# Redesigning a nanobody against a Spirochaetales protein

The target is a C_GCAxxG_C_C family protein from a Spirochaetales bacterium.

Target sequence, possibly a single domain: MTDTYIQRVHALRAKKYNCAQAVACTFSEEAGLEEELLFQIMEGFGGGMGGHEATCGALSGAVAIISMLTSKGRIEANTKALTYERVSSLAKGFKEKARSLVCREILGEDDGKILLGCEDCIDEAVILVSEFLAGLKK

Starting nanobody, numbered sequentially along the chain: EVQLVESGGGLVQAGGSLRLSCVASGIISEHDALAWYRQPPGNERDWVATISPLRIFYADSVKGRFTVSRDNAKNTLYLQMNSLEPEDTATYYCWDYNREIWGQGTLVTVSS

Predicted complex (target, then binder):
Amino acid sequence: MTDTYIQRVHALRAKKYNCAQAVACTFSEEAGLEEELLFQIMEGFGGGMGGHEATCGALSGAVAIISMLTSKGRIEANTKALTYERVSSLAKGFKEKARSLVCREILGEDDGKILLGCEDCIDEAVILVSEFLAGLKK
Amino acid sequence: EVQLVESGGGLVQAGGSLRLSCVASGIISEHDALAWYRQPPGNERDWVATISPLRIFYADSVKGRFTVSRDNAKNTLYLQMNSLEPEDTATYYCWDYNREIWGQGTLVTVSS
Repeated sequence: MTDTYIQRVHALRAKKYNCAQAVACTFSEEAGLEEELLFQIMEGFGGGMGGHEATCGALSGAVAIISMLTSKGRIEANTKALTYERVSSLAKGFKEKARSLVCREILGEDDGKILLGCEDCIDEAVILVSEFLAGLKK
Repeated sequence: EVQLVESGGGLVQAGGSLRLSCVASGIISEHDALAWYRQPPGNERDWVATISPLRIFYADSVKGRFTVSRDNAKNTLYLQMNSLEPEDTATYYCWDYNREIWGQGTLVTVSS
């Protein structure tokens, strides 16, 4: 299963999807979303929300998918706490590899020291969502 | 402007081996990821392998037969293809994820 998602994300990157689009659209079928819609939603999250100053786009894409798989889309369903628990766990796993959640810090723009390459961030985000999906099937 | 140029393609019999090269005209960042893709005649471009500083990935169809490697000093990406079969016939392209550029392609034909 992880190999399948890695193949998908690499294919999307080769079509020049940005990091957020590539991660999120890899799981469009699993999330029950049309790829075109997810492409549009996630475009603004790429490049650390366009300026490298905010959250890594790969992580943002993964968060979007976890949210879609968890939230019931209605306030009365009361899924906020579970969504936050799952996203927080995902972000912790991502930080263990990338050492930061912030695009410019990961890219080394503050001190010249790259913490993790952008494509590795994408692959790690995909692996984390894949592991989450595997956990749901149990 | 960096360009990628593939070479090493040709005609080979099934069971044979070929080594492809992709040379970049400029410096490729050691932190970047590079990939091989292939386009069989009349089909879409399919992912083959990716190499990054952290990980190497292979498509299921080539695992155990193909090996990707890179020589950063030469700005060159390699694909060693062993145990070739007719279904490996395709134009092979290299891809630079960071620059989002393709090479021109090199044709591999595997005869039965």

All structures and binding changes here are a computational model's predictions, not laboratory observations.

## 1. Y97D

The nanobody's Y97, in CDR3, rests against target H10, R13 and E119, and its backbone hydrogen-bonds to R13. With aspartate in its place, predicted binding is far weaker.

The model cannot place this variant reliably. Aspartate removes a broad ring and brings a negative charge near target E119, and either could be costly.

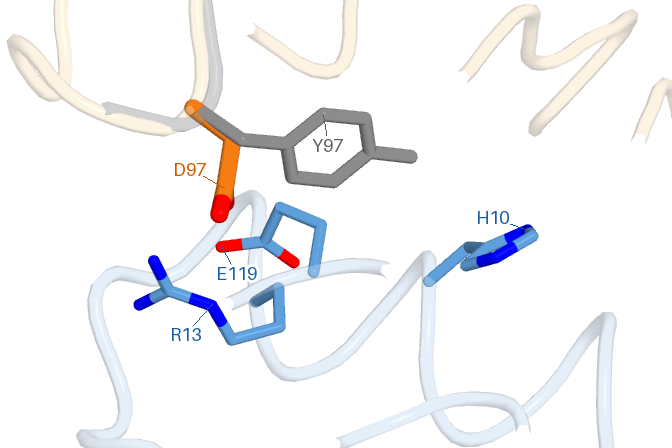
Y97D laid onto the earlier pose, with the old side chain in gray, the new one in orange and target H10, R13 and E119 in blue. The close-ups each come from a single predicted structure, whose polar contacts are dashed; the description keeps to bonds found in a majority of the models.

## 2. Y97L

Leucine now replaces the same tyrosine beside target H10, R13 and E119. This is predicted to be severely damaging.

Again no dependable pose emerges. Leucine is uncharged, which suggests that hydrophobic bulk cannot stand in for a flat ring here. Y97 stays.

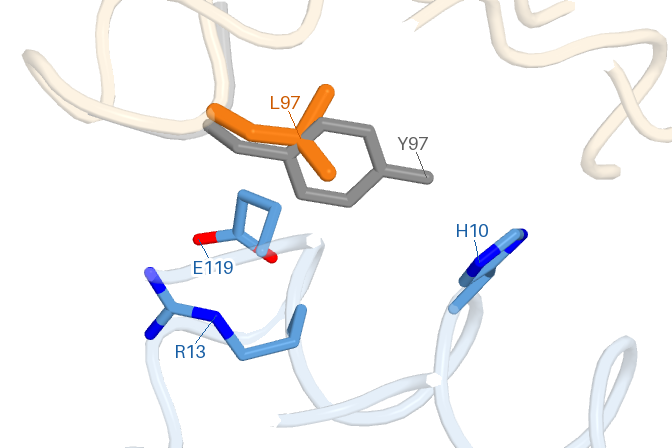
Y97L beside target H10, R13 and E119.

## 3. P53N and N98H

In the nanobody, CDR2's P53 only grazes target D120, and CDR3's N98 has no lasting target contact. With asparagine at 53 and histidine at 98, predicted binding is stronger, making this the best design so far.

The backbone of N53 hydrogen-bonds to target D120, while H98 finds no steady partner. Proline lacks a backbone NH, so replacing it plausibly offers the carboxylate a new donor, though neither replacement is tested alone.

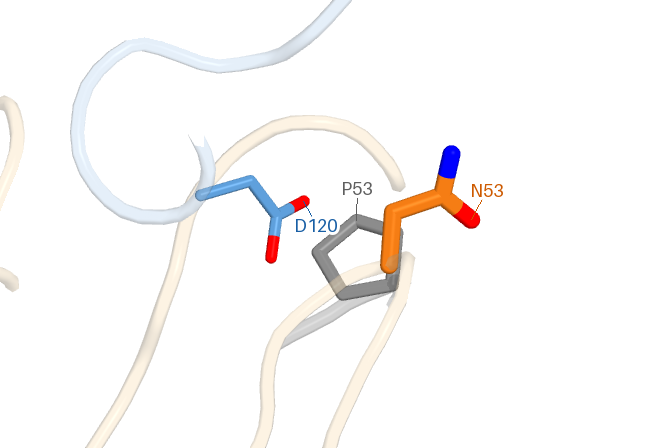
P53N beside target D120.

## 4. H31I and L54V

The nanobody's H31, in CDR1, leans on target I114. Its L54, in CDR2, touches target L116, D120 and E124 and makes a backbone hydrogen bond to D120. Replacing them with isoleucine and valine is predicted to be highly damaging.

There is no trustworthy pose to explain why. Both new side chains branch close to the backbone and might strain their loops, but either replacement could be responsible.

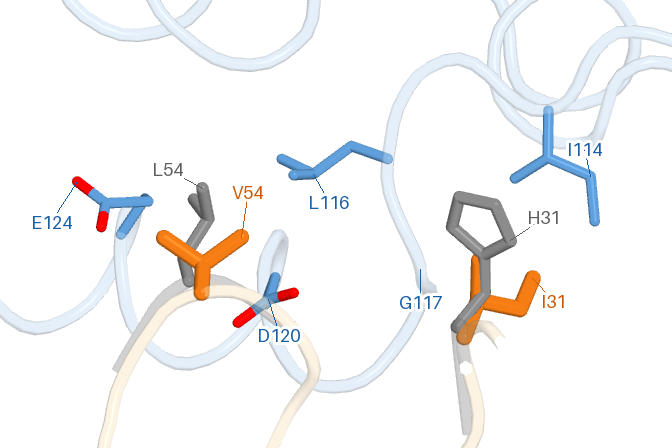
H31I and L54V laid onto the earlier pose, with target I114, L116, G117, D120 and E124.

## 5. H31L and Y97K

Leucine replaces H31, the partner of target I114, and lysine replaces Y97, which covers target H10, R13 and E119. Predicted binding is much weaker.

The variant's placement is uncertain. Lysine could in principle pair with target E119, but it lacks a ring and might be repelled by R13. H31L may also contribute.

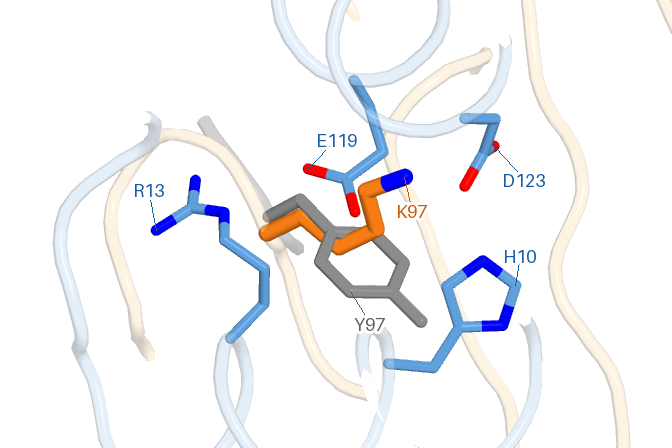
Y97K laid onto the earlier pose, with target H10, R13, E119 and D123.

## 6. R55T and Y97F

The nanobody's R55, in CDR2, forms a salt bridge with target E124, touches I127 and lies near the target's like-charged K97. It becomes threonine, while the nanobody's Y97, against target H10, R13 and E119, becomes phenylalanine. The pair is predicted to be very damaging.

No convincing pose results. Phenylalanine keeps the ring, so losing arginine's reach and charge is the likelier cause, although this variant cannot separate the two.

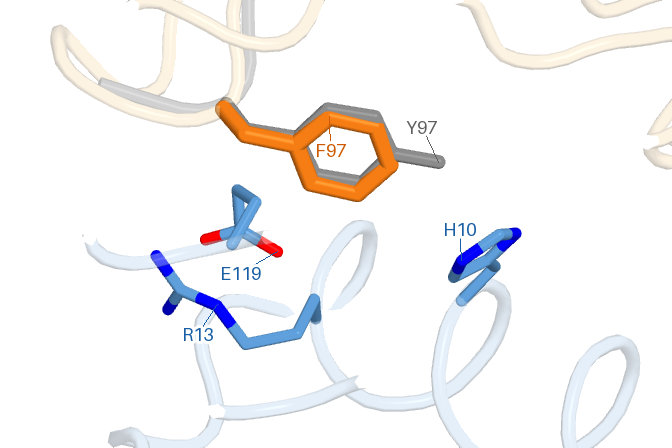
Y97F beside target H10, R13 and E119.

## 7. T50Y and N53H

In CDR2, T50 touches and hydrogen-bonds to target H10, and N53 bonds to target D120 through its backbone. Tyrosine at 50 with histidine at 53 is predicted to be advantageous, and both are carried forward.

Y50 spans target H10 and E119 and hydrogen-bonds to D123, while H53 keeps the backbone bond. The nanobody's R55 gains a salt bridge to target D120, touches D123 and no longer sits near target K97. Framework Y37 loses its hydrogen bond to the backbone of target H10, and framework W47 stops packing against that histidine. Tyrosine's longer reach may outweigh these losses.

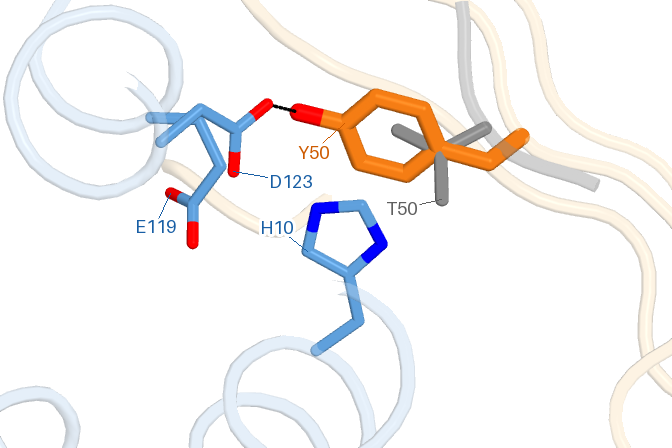
T50Y beside target H10, E119 and D123.

## 8. A33I and L54A

CDR1's A33, against target E119, grows to isoleucine. CDR2's L54, against target L116 and D120, shrinks to alanine. Predicted binding is far weaker than for the best design so far.

Without a reliable pose, the cause stays open: isoleucine may crowd a tight spot, or alanine may leave a gap.

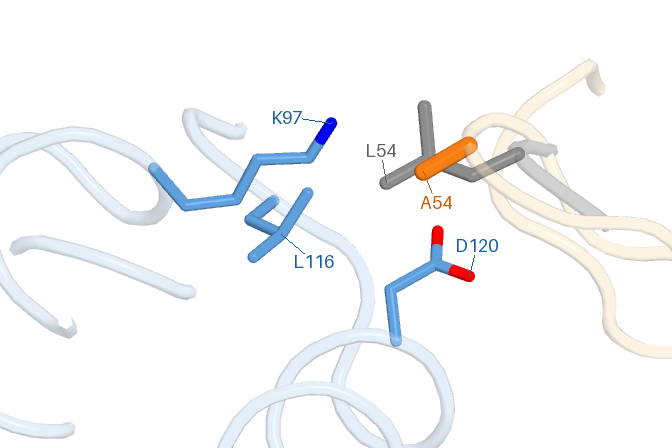
L54A beside target K97, L116 and D120.

## 9. F57L

The ring of F57, in CDR2, lies against target I6 and H10. With leucine there, predicted binding is stronger, and this becomes the best design so far.

L57 only brushes those two residues. Elsewhere, the nanobody's E100 gains a backbone hydrogen bond to target K16, while Y50 loses its bond to target D123 and R55 its salt bridge to target D120. These contacts do not readily explain the gain. Perhaps a smaller side chain lets the nanobody settle more comfortably.

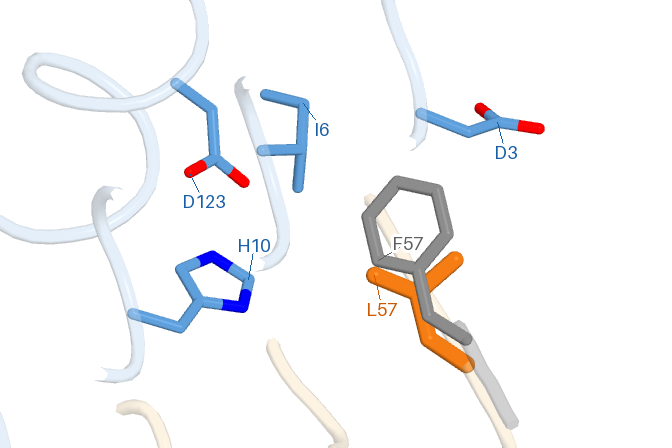
F57L beside target D3, I6, H10 and D123.

## 10. H31F and E100Y

Phenylalanine replaces H31 next to target I114. Tyrosine replaces CDR3's E100, which forms a salt bridge with target R13 and both touches and bonds to K16. Together they are predicted to be damaging.

Yet F31 now also reaches target L116 and G117, and Y100 lies against target R13 and K16, hydrogen-bonding to R13 and the backbone of Y17. The added contacts may not repay the lost salt bridge, though H31F could carry its own cost.

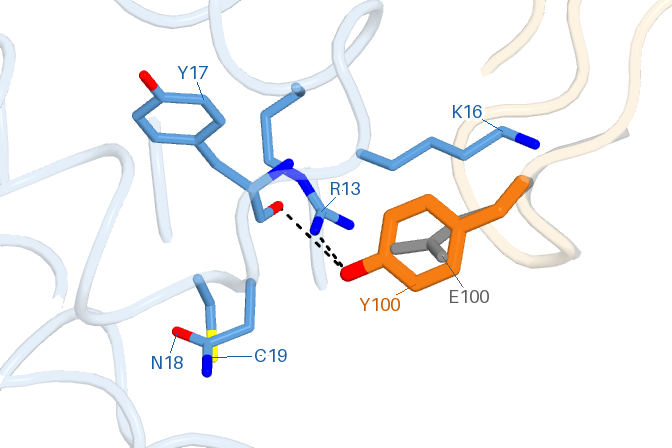
E100Y beside target R13, K16, Y17, N18 and C19.

## 11. Y50T

The nanobody's Y50, resting on target H10 and E119, returns to threonine. Predicted binding is much weaker.

T50 touches only H10. Framework Y37 and W47 recover their contacts with that histidine, and the nanobody's R55 moves its salt bridge from target D123 to D120. In this setting, tyrosine seems to help by reaching E119 and perhaps by positioning R55.

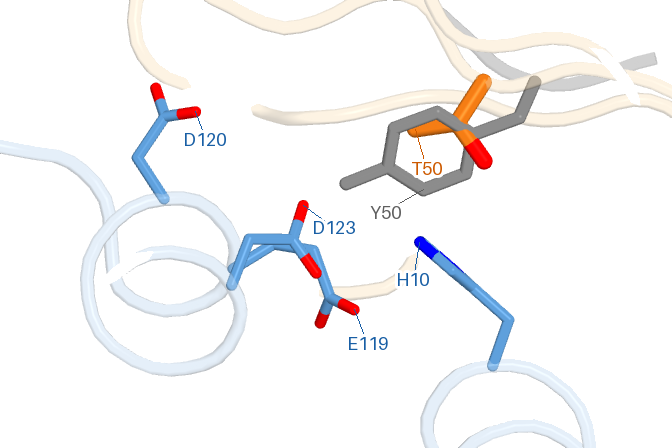
Y50T beside target H10, E119, D120 and D123.

## 12. L54I and E100W

Isoleucine replaces L54, which meets target L116 and D120, and tryptophan replaces E100, the partner of target R13 and K16. For this variant, predicted binding is weaker.

I54 still touches D120 but loses L116 and the backbone hydrogen bond. W100 lies on target K16 and Y17 without glutamate's salt bridge or backbone bond, and the nanobody's Y97 loses its bond to R13. Lost polar contacts at either site could explain the result.

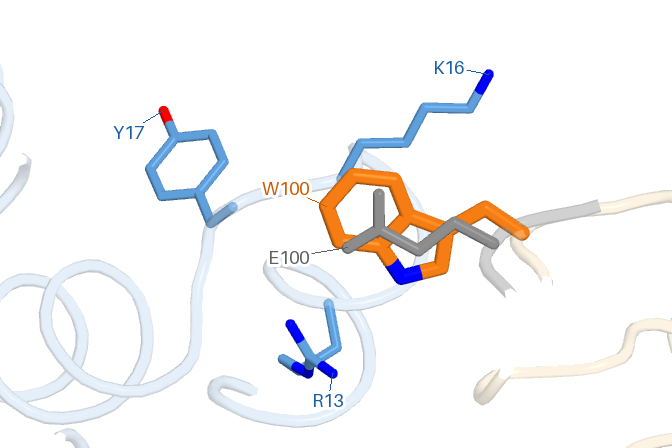
E100W beside target R13, K16 and Y17.

## 13. H53K and Y97F

The nanobody's H53, by now only skimming target D120, becomes lysine. Its Y97, on target H10, R13 and E119, becomes phenylalanine. The pair is predicted to be tolerated, with no clear gain, and is not kept.

K53 likewise hardly engages D120, F97 preserves tyrosine's contacts, and framework W102 picks up target A14. The hydroxyl at 97 appears dispensable.

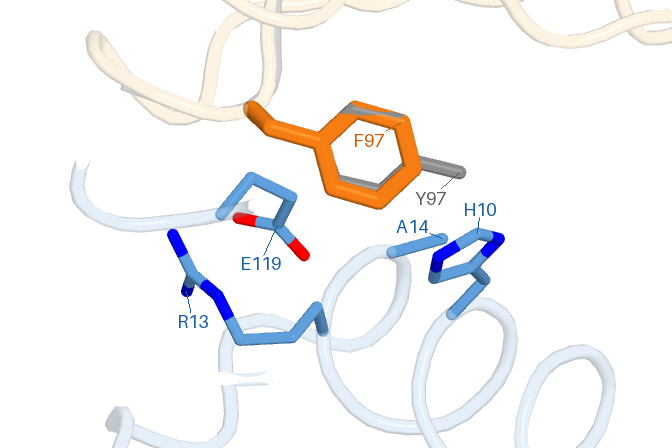
Y97F beside target H10, R13, A14 and E119.

## 14. Y50T and Y97F

Two nanobody tyrosines change together: Y50, on target H10 and E119, and Y97, on those residues and R13. Predicted binding is about the same, so the best design so far stands.

T50 touches and hydrogen-bonds to target H10, and F97 retains the ring's contacts. Framework Y37 and W47 also bond to H10, and W47 touches target I6. This network may compensate for losing Y50, but the contacts do not explain why Y50T fares so much better alongside F97.

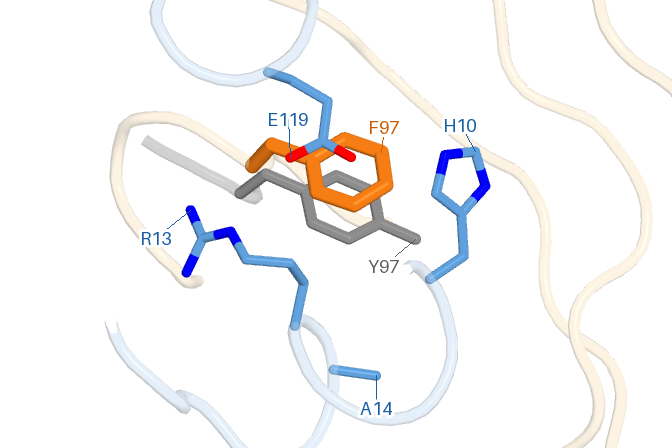
Y97F with target H10, R13, A14 and E119 around it.

## 15. Y97F

Here the sole replacement is phenylalanine for Y97, against target H10, R13 and E119. Predicted binding is essentially unchanged, and tyrosine stays.

F97 keeps all three contacts and the backbone bond to R13, suggesting that the ring does the work. This also points to R55T as the problem in variant 6, although the surrounding design differs.

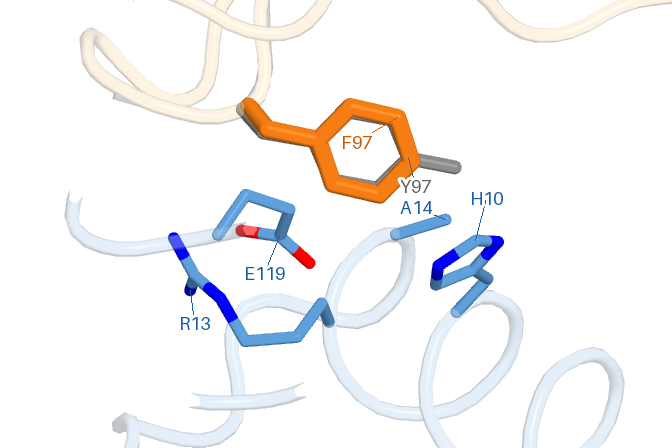
Y97F near target H10, R13, A14 and E119.

## What this target wants from a binder

The best design overall is variant 9, which differs from the start by T50Y, P53H, F57L and N98H. Its predicted binding is far stronger than the starting nanobody's, and its interface is modelled with confidence.

Final sequence: EVQLVESGGGLVQAGGSLRLSCVASGIISEHDALAWYRQPPGNERDWVAYISHLRILYADSVKGRFTVSRDNAKNTLYLQMNSLEPEDTATYYCWDYHREIWGQGTLVTVSS

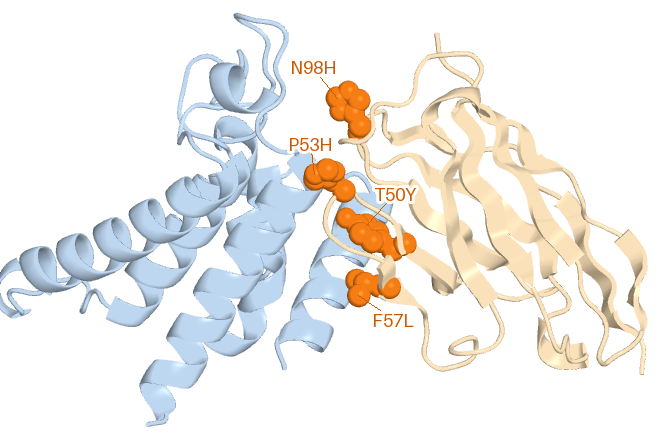
The final complex, with the target in pale blue, the nanobody in pale orange and side chains that differ from the start as orange spheres.

The predictions favor aromatic rings over target H10 and E119. At nanobody position 97, tyrosine or phenylalanine serves, whereas aspartate and leucine do not. Position 50 prefers tyrosine, although threonine does about as well when paired with F97. Nearby, at 57, leucine is favored over phenylalanine.

Around that center, the favored design pairs opposite charges: nanobody E100 with target R13, and nanobody R55 with target D123. It also engages target D120 through S52 and the backbone of L54, with a residue other than proline between them.

The predictions argue for keeping a small A33, along with H31, L54, R55 and E100, though these are only ever replaced in pairs. In particular, they discourage removing the ring at 97 or trading a salt bridge for a larger side chain simply because it touches more of the target.